The binder covers a surface of its target, a VOC family protein from Actinomycetes, where strands bearing aromatic, aliphatic and polar side chains meet loops rich in valine and proline. It is a helical minibinder of 89 residues, and its second helix supplies most of the interface. All structures and binding effects described here are computed predictions, not experimental findings.

Target sequence: MFPTTTIFITRYVADHEAAIQWYTDFFGEAASGVPVPNCREWEPRPGVIFQVIEQPDQAGSTTFTFGVEDLAGVRTRLAETSLTEETSWQVKGFDALTYTEYADPEGVRTGLLNISPR

Starting binder sequence: NEEEEEKEELKKELLEFAEKALKQMKKDYKKSGGTDEEEFEYLLFLKGKRLLFLALQQLKQLPAFDKDKDIDEFAEKFQKIVDKVKKDV

Computed backbone of the complex, before any changes:
Amino acid sequence: MFPTTTIFITRYVADHEAAIQWYTDFFGEAASGVPVPNCREWEPRPGVIFQVIEQPDQAGSTTFTFGVEDLAGVRTRLAETSLTEETSWQVKGFDALTYTEYADPEGVRTGLLNISPR
Amino acid sequence: NEEEEEKEELKKELLEFAEKALKQMKKDYKKSGGTDEEEFEYLLFLKGKRLLFLALQQLKQLPAFDKDKDIDEFAEKFQKIVDKVKKDV
Repeated sequence: MFPTTTIFITRYVADHEAAIQWYTDFFGEAASGVPVPNCREWEPRPGVIFQVIEQPDQAGSTTFTFGVEDLAGVRTRLAETSLTEETSWQVKGFDALTYTEYADPEGVRTGLLNISPR
Repeated sequence: NEEEEEKEELKKELLEFAEKALKQMKKDYKKSGGTDEEEFEYLLFLKGKRLLFLALQQLKQLPAFDKDKDIDEFAEKFQKIVDKVKKDV
């Protein structure tokens, strides 16, 4: 088990307004975060971020992203497995912000991000 | 072309959105009685990093997105926004 800093649970939807209202009713409160225009976030507990993202061509899908401090170490271990990175990118700045993504056996996108706790 | 124009318009929109969010964070920090400049700069960096990740995830959905060029170019512009918000302390 690698230490996880932040967990993103992301729901992709076509009708953003309807989904926002549904999850507002479900959680009993309005989204506490709007990090980008097409995203609304709830934080049901510290370090767990639930996102509703408007992207019609991926509507109905869910993804998971796990924040880790030692992403390089985790990637080194995963490279010793049969798991294969589907996509990755890195920013030169921001402490080399890096994202990598895997697909589980059902095609569910599962990502890793080098991000610290709040 | 239209795809490149759409990409540049989204970049501008994301940068403006991020600036507003970071400025609001600064206002909230000051309202809560925050005075520790080093603490604020660290929180700003963490928030900036998270916003940059999400902005890049949105930007990469565009057909014109060029992974080898746009990531670092956008991140440099994003860093300028973070620096601007930091200076207004």

Each variant is made from, and compared with, the best design so far, called the reference. All mutations are in the binder.

The first variant changes Arg50 to Tyr in helix 2. The arginine forms a salt bridge with target Glu41 and rests against Ile49 and Ile115, near the like-charged Arg118. The variant is predicted to outbind the reference and replaces it. Tyr50 contacts target Phe8, Glu41 and Ile115 and hydrogen bonds to Glu41 and Gln51, probably combining packing with polar pairing while relieving charge repulsion.

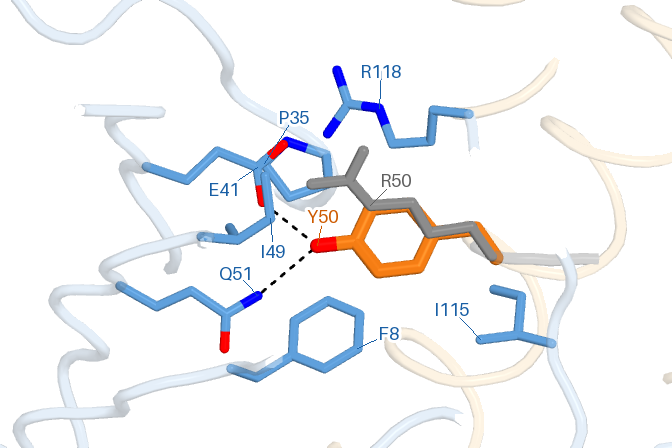
Arg50 to Tyr, with the old side chain gray, the new one orange and target residues, including Phe8, Glu41 and Gln51, blue. Dashes in these pictures mark polar contacts in a single prediction; the text goes by what most predictions agree on, which may be fewer bonds.

Lys49 to Met alters a helix 2 residue that lies against target Phe94 and Leu97 and hydrogen bonds to the backbone of Phe94 and Asn114. Predicted affinity falls sharply. No reliable bound arrangement emerges, plausibly because methionine cannot donate those hydrogen bonds.

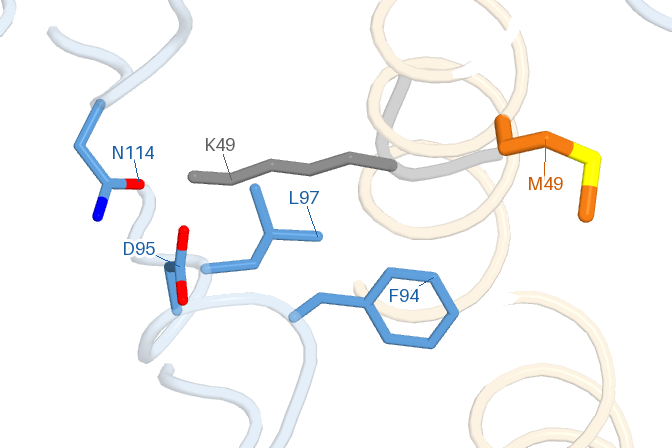
Lys49 to Met, overlaid on the reference pose beside target Phe94, Leu97 and Asn114.

Gly48 to Asp in helix 2 accompanies Ile71 to Trp in helix 3. The glycine grazes target Phe94, and the isoleucine contacts Trp89 and Val91. The pair severely compromises computed affinity. The binder cannot be placed with confidence; added charge or added bulk could be responsible.

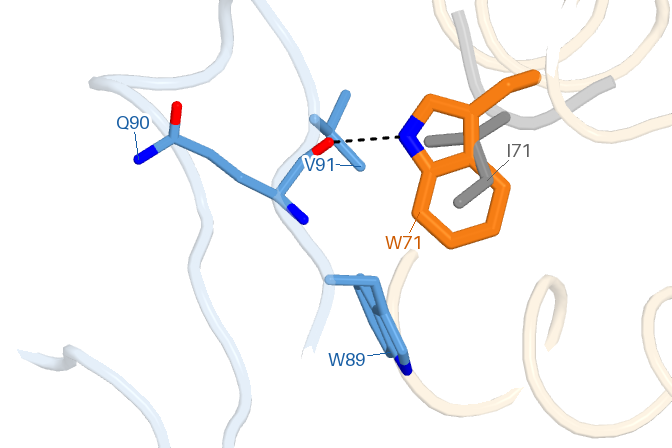
Ile71 to Trp beside target Trp89, Gln90 and Val91.

Leu51 to Tyr is assessed at a helix 2 contact with target Pro35. The binder is predicted to perform like the reference. Tyrosine keeps that contact and binder Tyr50 also reaches the proline, apparently adding little.

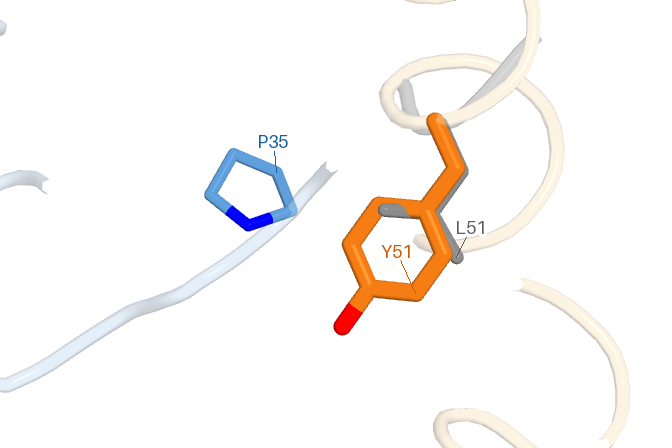
Leu51 to Tyr beside target Pro35.

Consider Lys60 to Tyr, which removes a helix 2 positive charge near target Arg109. It leaves modelled binding about the same. The ring settles against target Thr87 and Trp89, and the contacts do not explain why this brings no gain.

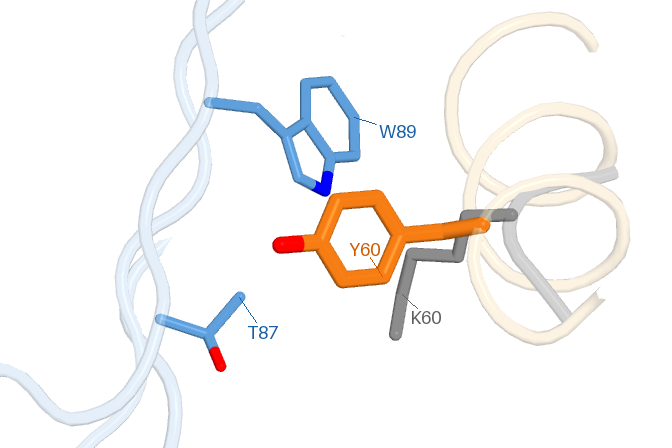
Lys60 to Tyr beside target Thr87 and Trp89.

Leu54 to Met changes a helix 2 residue resting on target Pro35 and Val36. This binder is predicted to outbind the reference, and the mutation is carried forward. Methionine retains both partners and adds target Cys39, while binder Tyr50 gains target Pro35. The longer, flexible chain probably fits this nonpolar patch more fully.

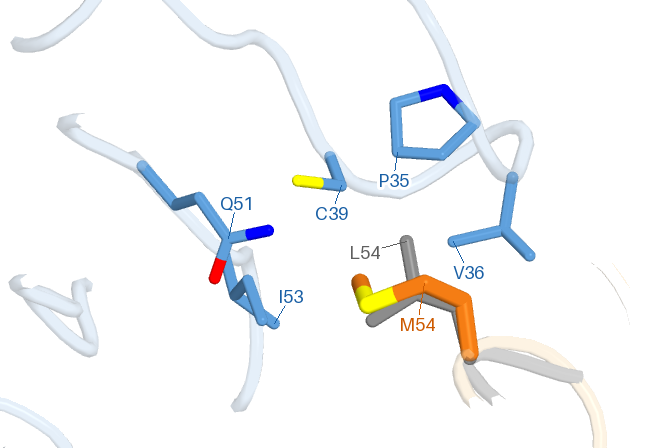
Leu54 to Met beside target Pro35, Val36 and Cys39.

Phe17 to Ile modifies helix 1, where the ring spans the target loop from Val34 to Pro37. Expected affinity drops steeply. No dependable complex is obtained, suggesting that a smaller, branched side chain cannot cover the loop as the ring does.

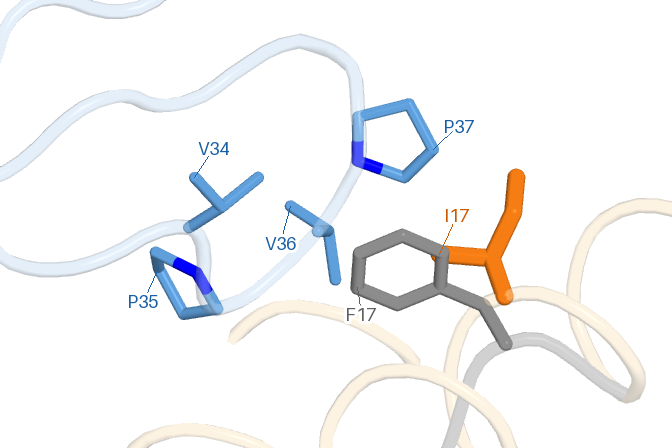
Phe17 to Ile beside target Val34 through Pro37.

Phe78 to Pro replaces a helix 3 residue that only brushes target Phe94. The mutation compromises predicted affinity. Proline contacts Phe94, but binder Leu52 loses target Val91, and binder Gln57 loses its packing and hydrogen bond with target Trp89. Proline may distort the helix and so disturb contacts elsewhere.

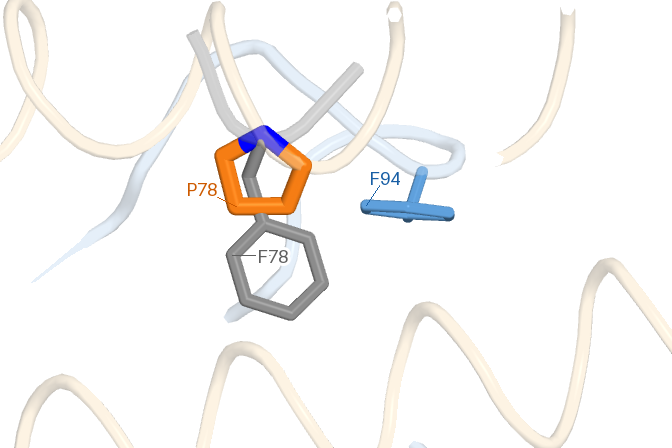
Phe78 to Pro beside target Phe94.

Lys49 to Tyr is assessed together with Asp72 to Arg. The lysine bonds to the target backbone at Phe94 and Asn114, while the aspartate, in helix 3, makes a salt bridge and a backbone hydrogen bond with target Lys92. The binder is predicted to fall far below the reference. Its placement becomes uncertain, perhaps through loss of the lysine's bonds, repulsion from Lys92, or both.

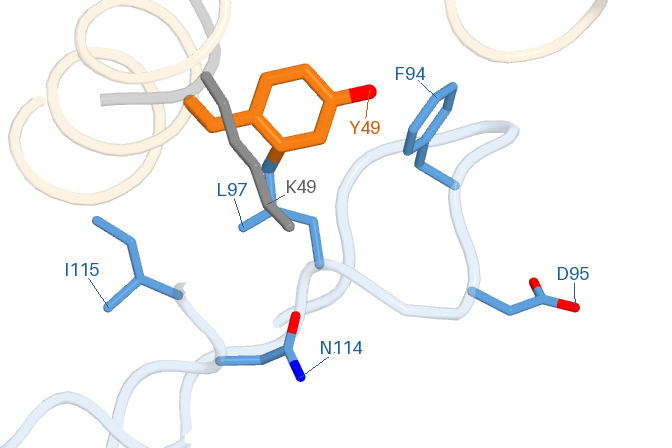
Lys49 to Tyr beside target Phe94, Leu97 and Asn114.

Consider Leu46 to Val, at a helix 2 position that skims target Ser116 and Pro117. Computed binding is essentially unchanged. Valine only grazes Pro117, so little packing seems to be at stake. Binder Gln58 gains contact with target Asn38, while binder Tyr50 stops packing against target Glu41.

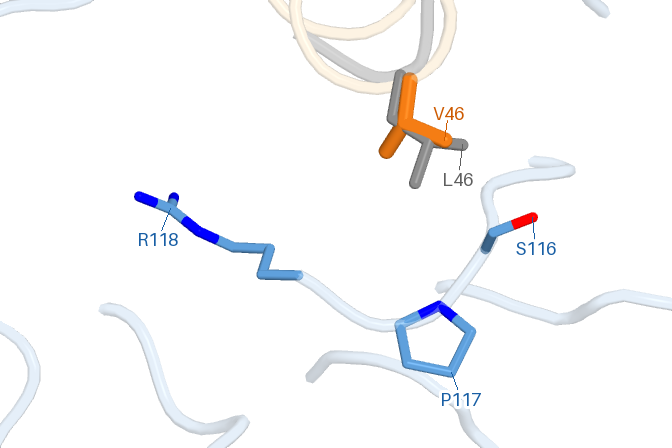
Leu46 to Val beside target Ser116, Pro117 and Arg118.

Leu46 to Met lengthens the same lightly engaged side chain. The binder matches the reference in predicted affinity. Methionine rests on target Ser116, a small polar residue that probably offers little hydrophobic reward.

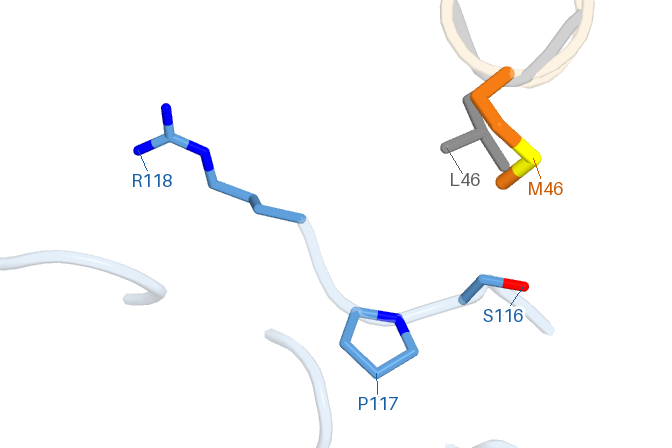
Leu46 to Met beside target Ser116, Pro117 and Arg118.

Tyr42 to Ser removes a helix 2 ring in slight contact with target Ser116. Modelled affinity holds steady. Serine makes no persistent target contact, suggesting that the position is peripheral.

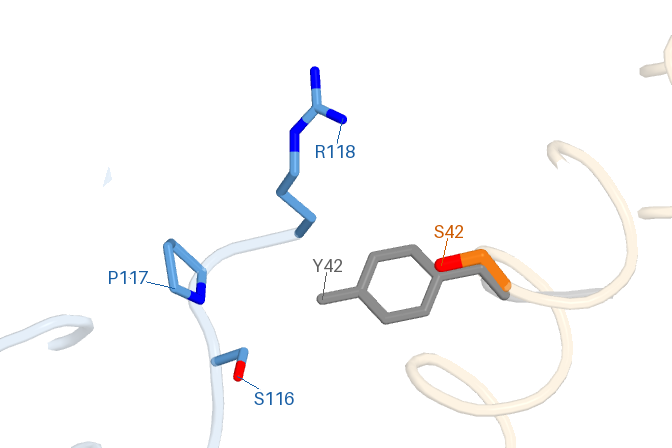
Tyr42 to Ser beside target Ser116, Pro117 and Arg118.

Leu51 to Ala is paired with Lys60 to Arg. The leucine contacts target Pro35, and the lysine now lightly touches Thr87, Trp89 and Tyr99. The mutations spare predicted affinity. Alanine brushes target Val36 and arginine lies near Arg109. Binder Phe17 loses target Pro35, and binder Asp72 its backbone bond to target Lys92, yet both mutated positions appear tolerant.

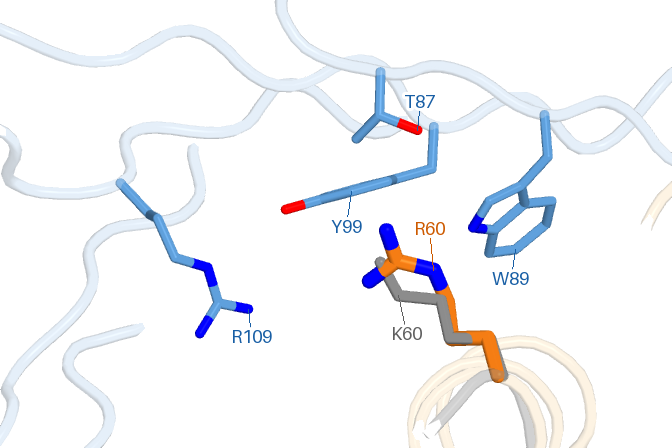
Lys60 to Arg beside target Thr87, Trp89, Tyr99 and Arg109.

Leu46 to Lys is assessed with Phe53 to Tyr, both in helix 2. The leucine skims target Ser116 and Pro117, and the phenylalanine sits among Trp89, Leu97, Tyr99 and Leu113. The binder is predicted to outperform the reference, and both mutations are kept. Lys46 hydrogen bonds to the backbone of target Pro117, and Tyr53 preserves the ring's contacts. Binder Gln58 also meets target Val36 and hydrogen bonds to Asn38. The added bonds may explain the gain, but neither mutation can be credited alone.

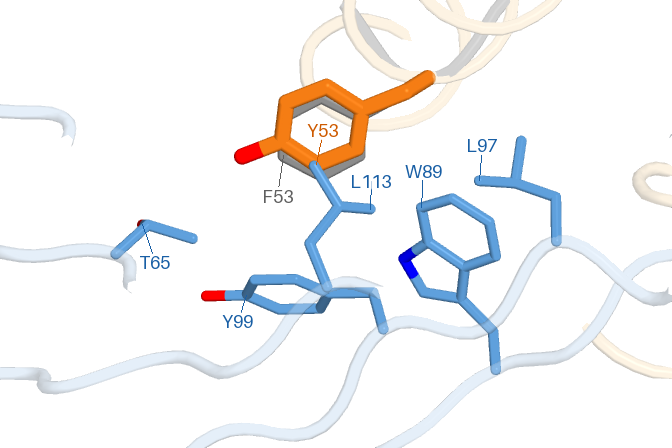
Phe53 to Tyr among target Trp89, Leu97, Tyr99 and Leu113.

Consider Tyr50 to Arg, reverting a residue that contacts target Phe8 and Pro35 and hydrogen bonds to Glu41 and Gln51. It worsens modelled binding. Arginine recovers the Glu41 salt bridge and the contact with target Ile49, but binder Lys49 loses its bond to target Phe94, and binder Tyr53 loses target Leu97. The ring seems to suit this site better than a charge does.

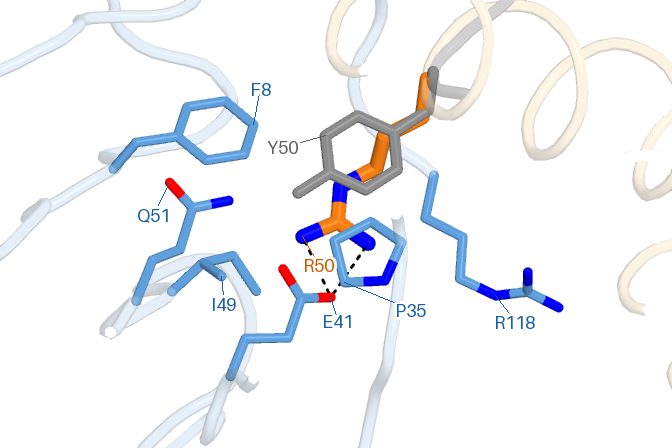
Tyr50 to Arg beside target Phe8, Glu41, Gln51 and Arg118.

Lys49 to Asn shortens the side chain that reaches target Phe94, Leu97 and Asn114. The binder is predicted to underperform the reference. Asparagine instead touches target Ile115 and bonds to its backbone. Binder Phe45 loses target Phe94 and Asp95, and binder Lys46 its bond to target Pro117. Keeping a hydrogen bond donor may explain why the loss is milder than with methionine.

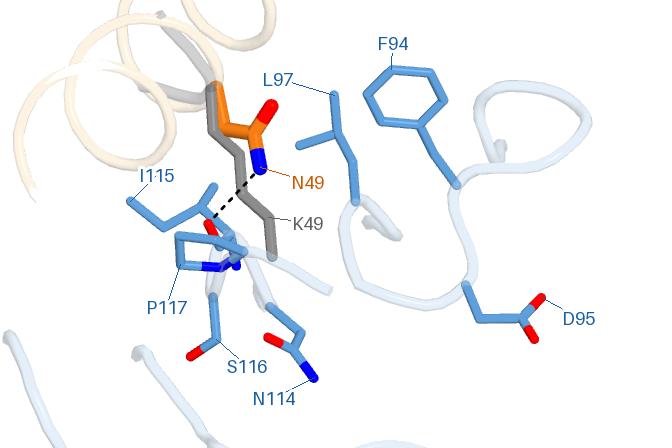
Lys49 to Asn beside target Phe94, Asn114 and Ile115.

Ala75 to Glu modifies a helix 3 contact with target Val91. Expected affinity stays level. Glutamate keeps Val91, adds target Phe94 and hydrogen bonds to the backbone of Lys92 and Gly93, while binder Asp72 loses its packing against Lys92. The cost of removing water from a charged group may offset the new contacts.

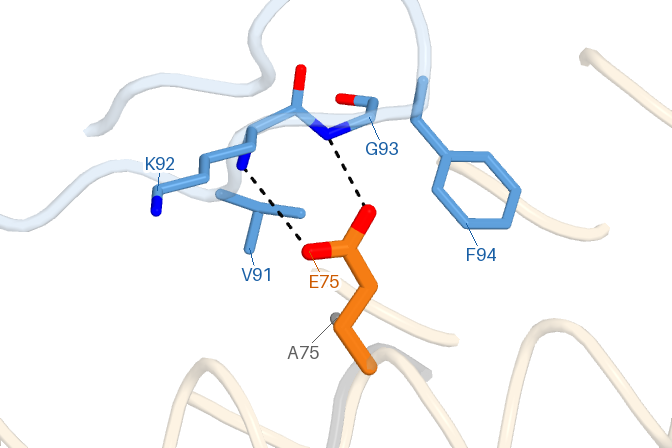
Ala75 to Glu beside target Val91 through Phe94.

Tyr53 to Ile removes the ring seated among target Trp89, Leu97, Tyr99 and Leu113. The mutation greatly reduces predicted affinity. Isoleucine reaches only Leu97 and Leu113, and the hydrogen bonds from binder Lys49 and Gln57 to target Phe94 and Trp89, respectively, disappear. A ring is probably needed to span this patch and keep its neighbors aligned.

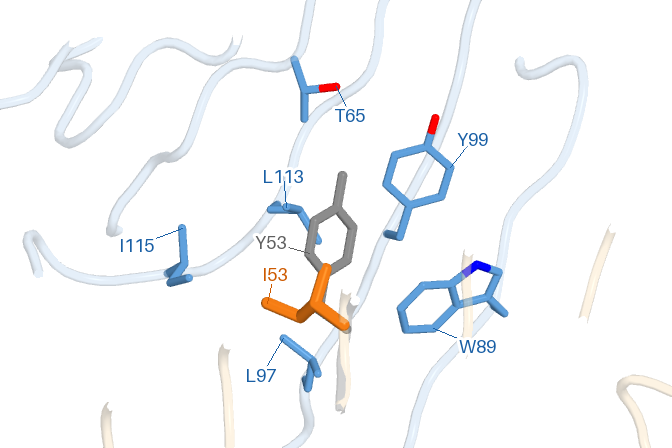
Tyr53 to Ile among target Trp89, Leu97, Tyr99 and Leu113.

The best design overall carries Leu46 to Lys, Arg50 to Tyr, Phe53 to Tyr and Leu54 to Met. It is predicted to bind far better than the starting design, with a confidently modelled interface.

Final binder sequence: NEEEEEKEELKKELLEFAEKALKQMKKDYKKSGGTDEEEFEYLLFKKGKYLLYMALQQLKQLPAFDKDKDIDEFAEKFQKIVDKVKKDV

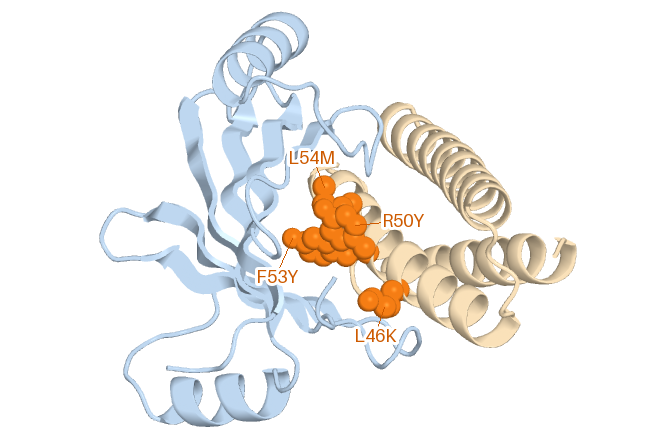
The final complex, with the target pale blue, the binder pale orange and side chains that differ from the start as orange spheres.

The predictions favor a binder with aromatic rings at position 17, over the target loop from Val34 to Pro37, and at position 53, against target Trp89 and Tyr99. They favor tyrosine at 50 to pair with target Glu41 and Gln51, flexible methionine at 54 to reach target Cys39, and lysine at 49, long enough to pack while bonding to the target backbone. Lysine at 46 and tyrosine at 53 are supported as an improvement only together. Binder Ile71 and Asp72 are worth retaining, although each is changed only alongside another residue.

Binder positions 42, 51, 60 and 75 tolerate the substitutions tried, and extra contacts there bring no predicted gain. The predictions disfavor replacing the central rings with isoleucine, restoring arginine at 50, exchanging Lys49 for a shorter or nonpolar residue, and placing proline within helix 3.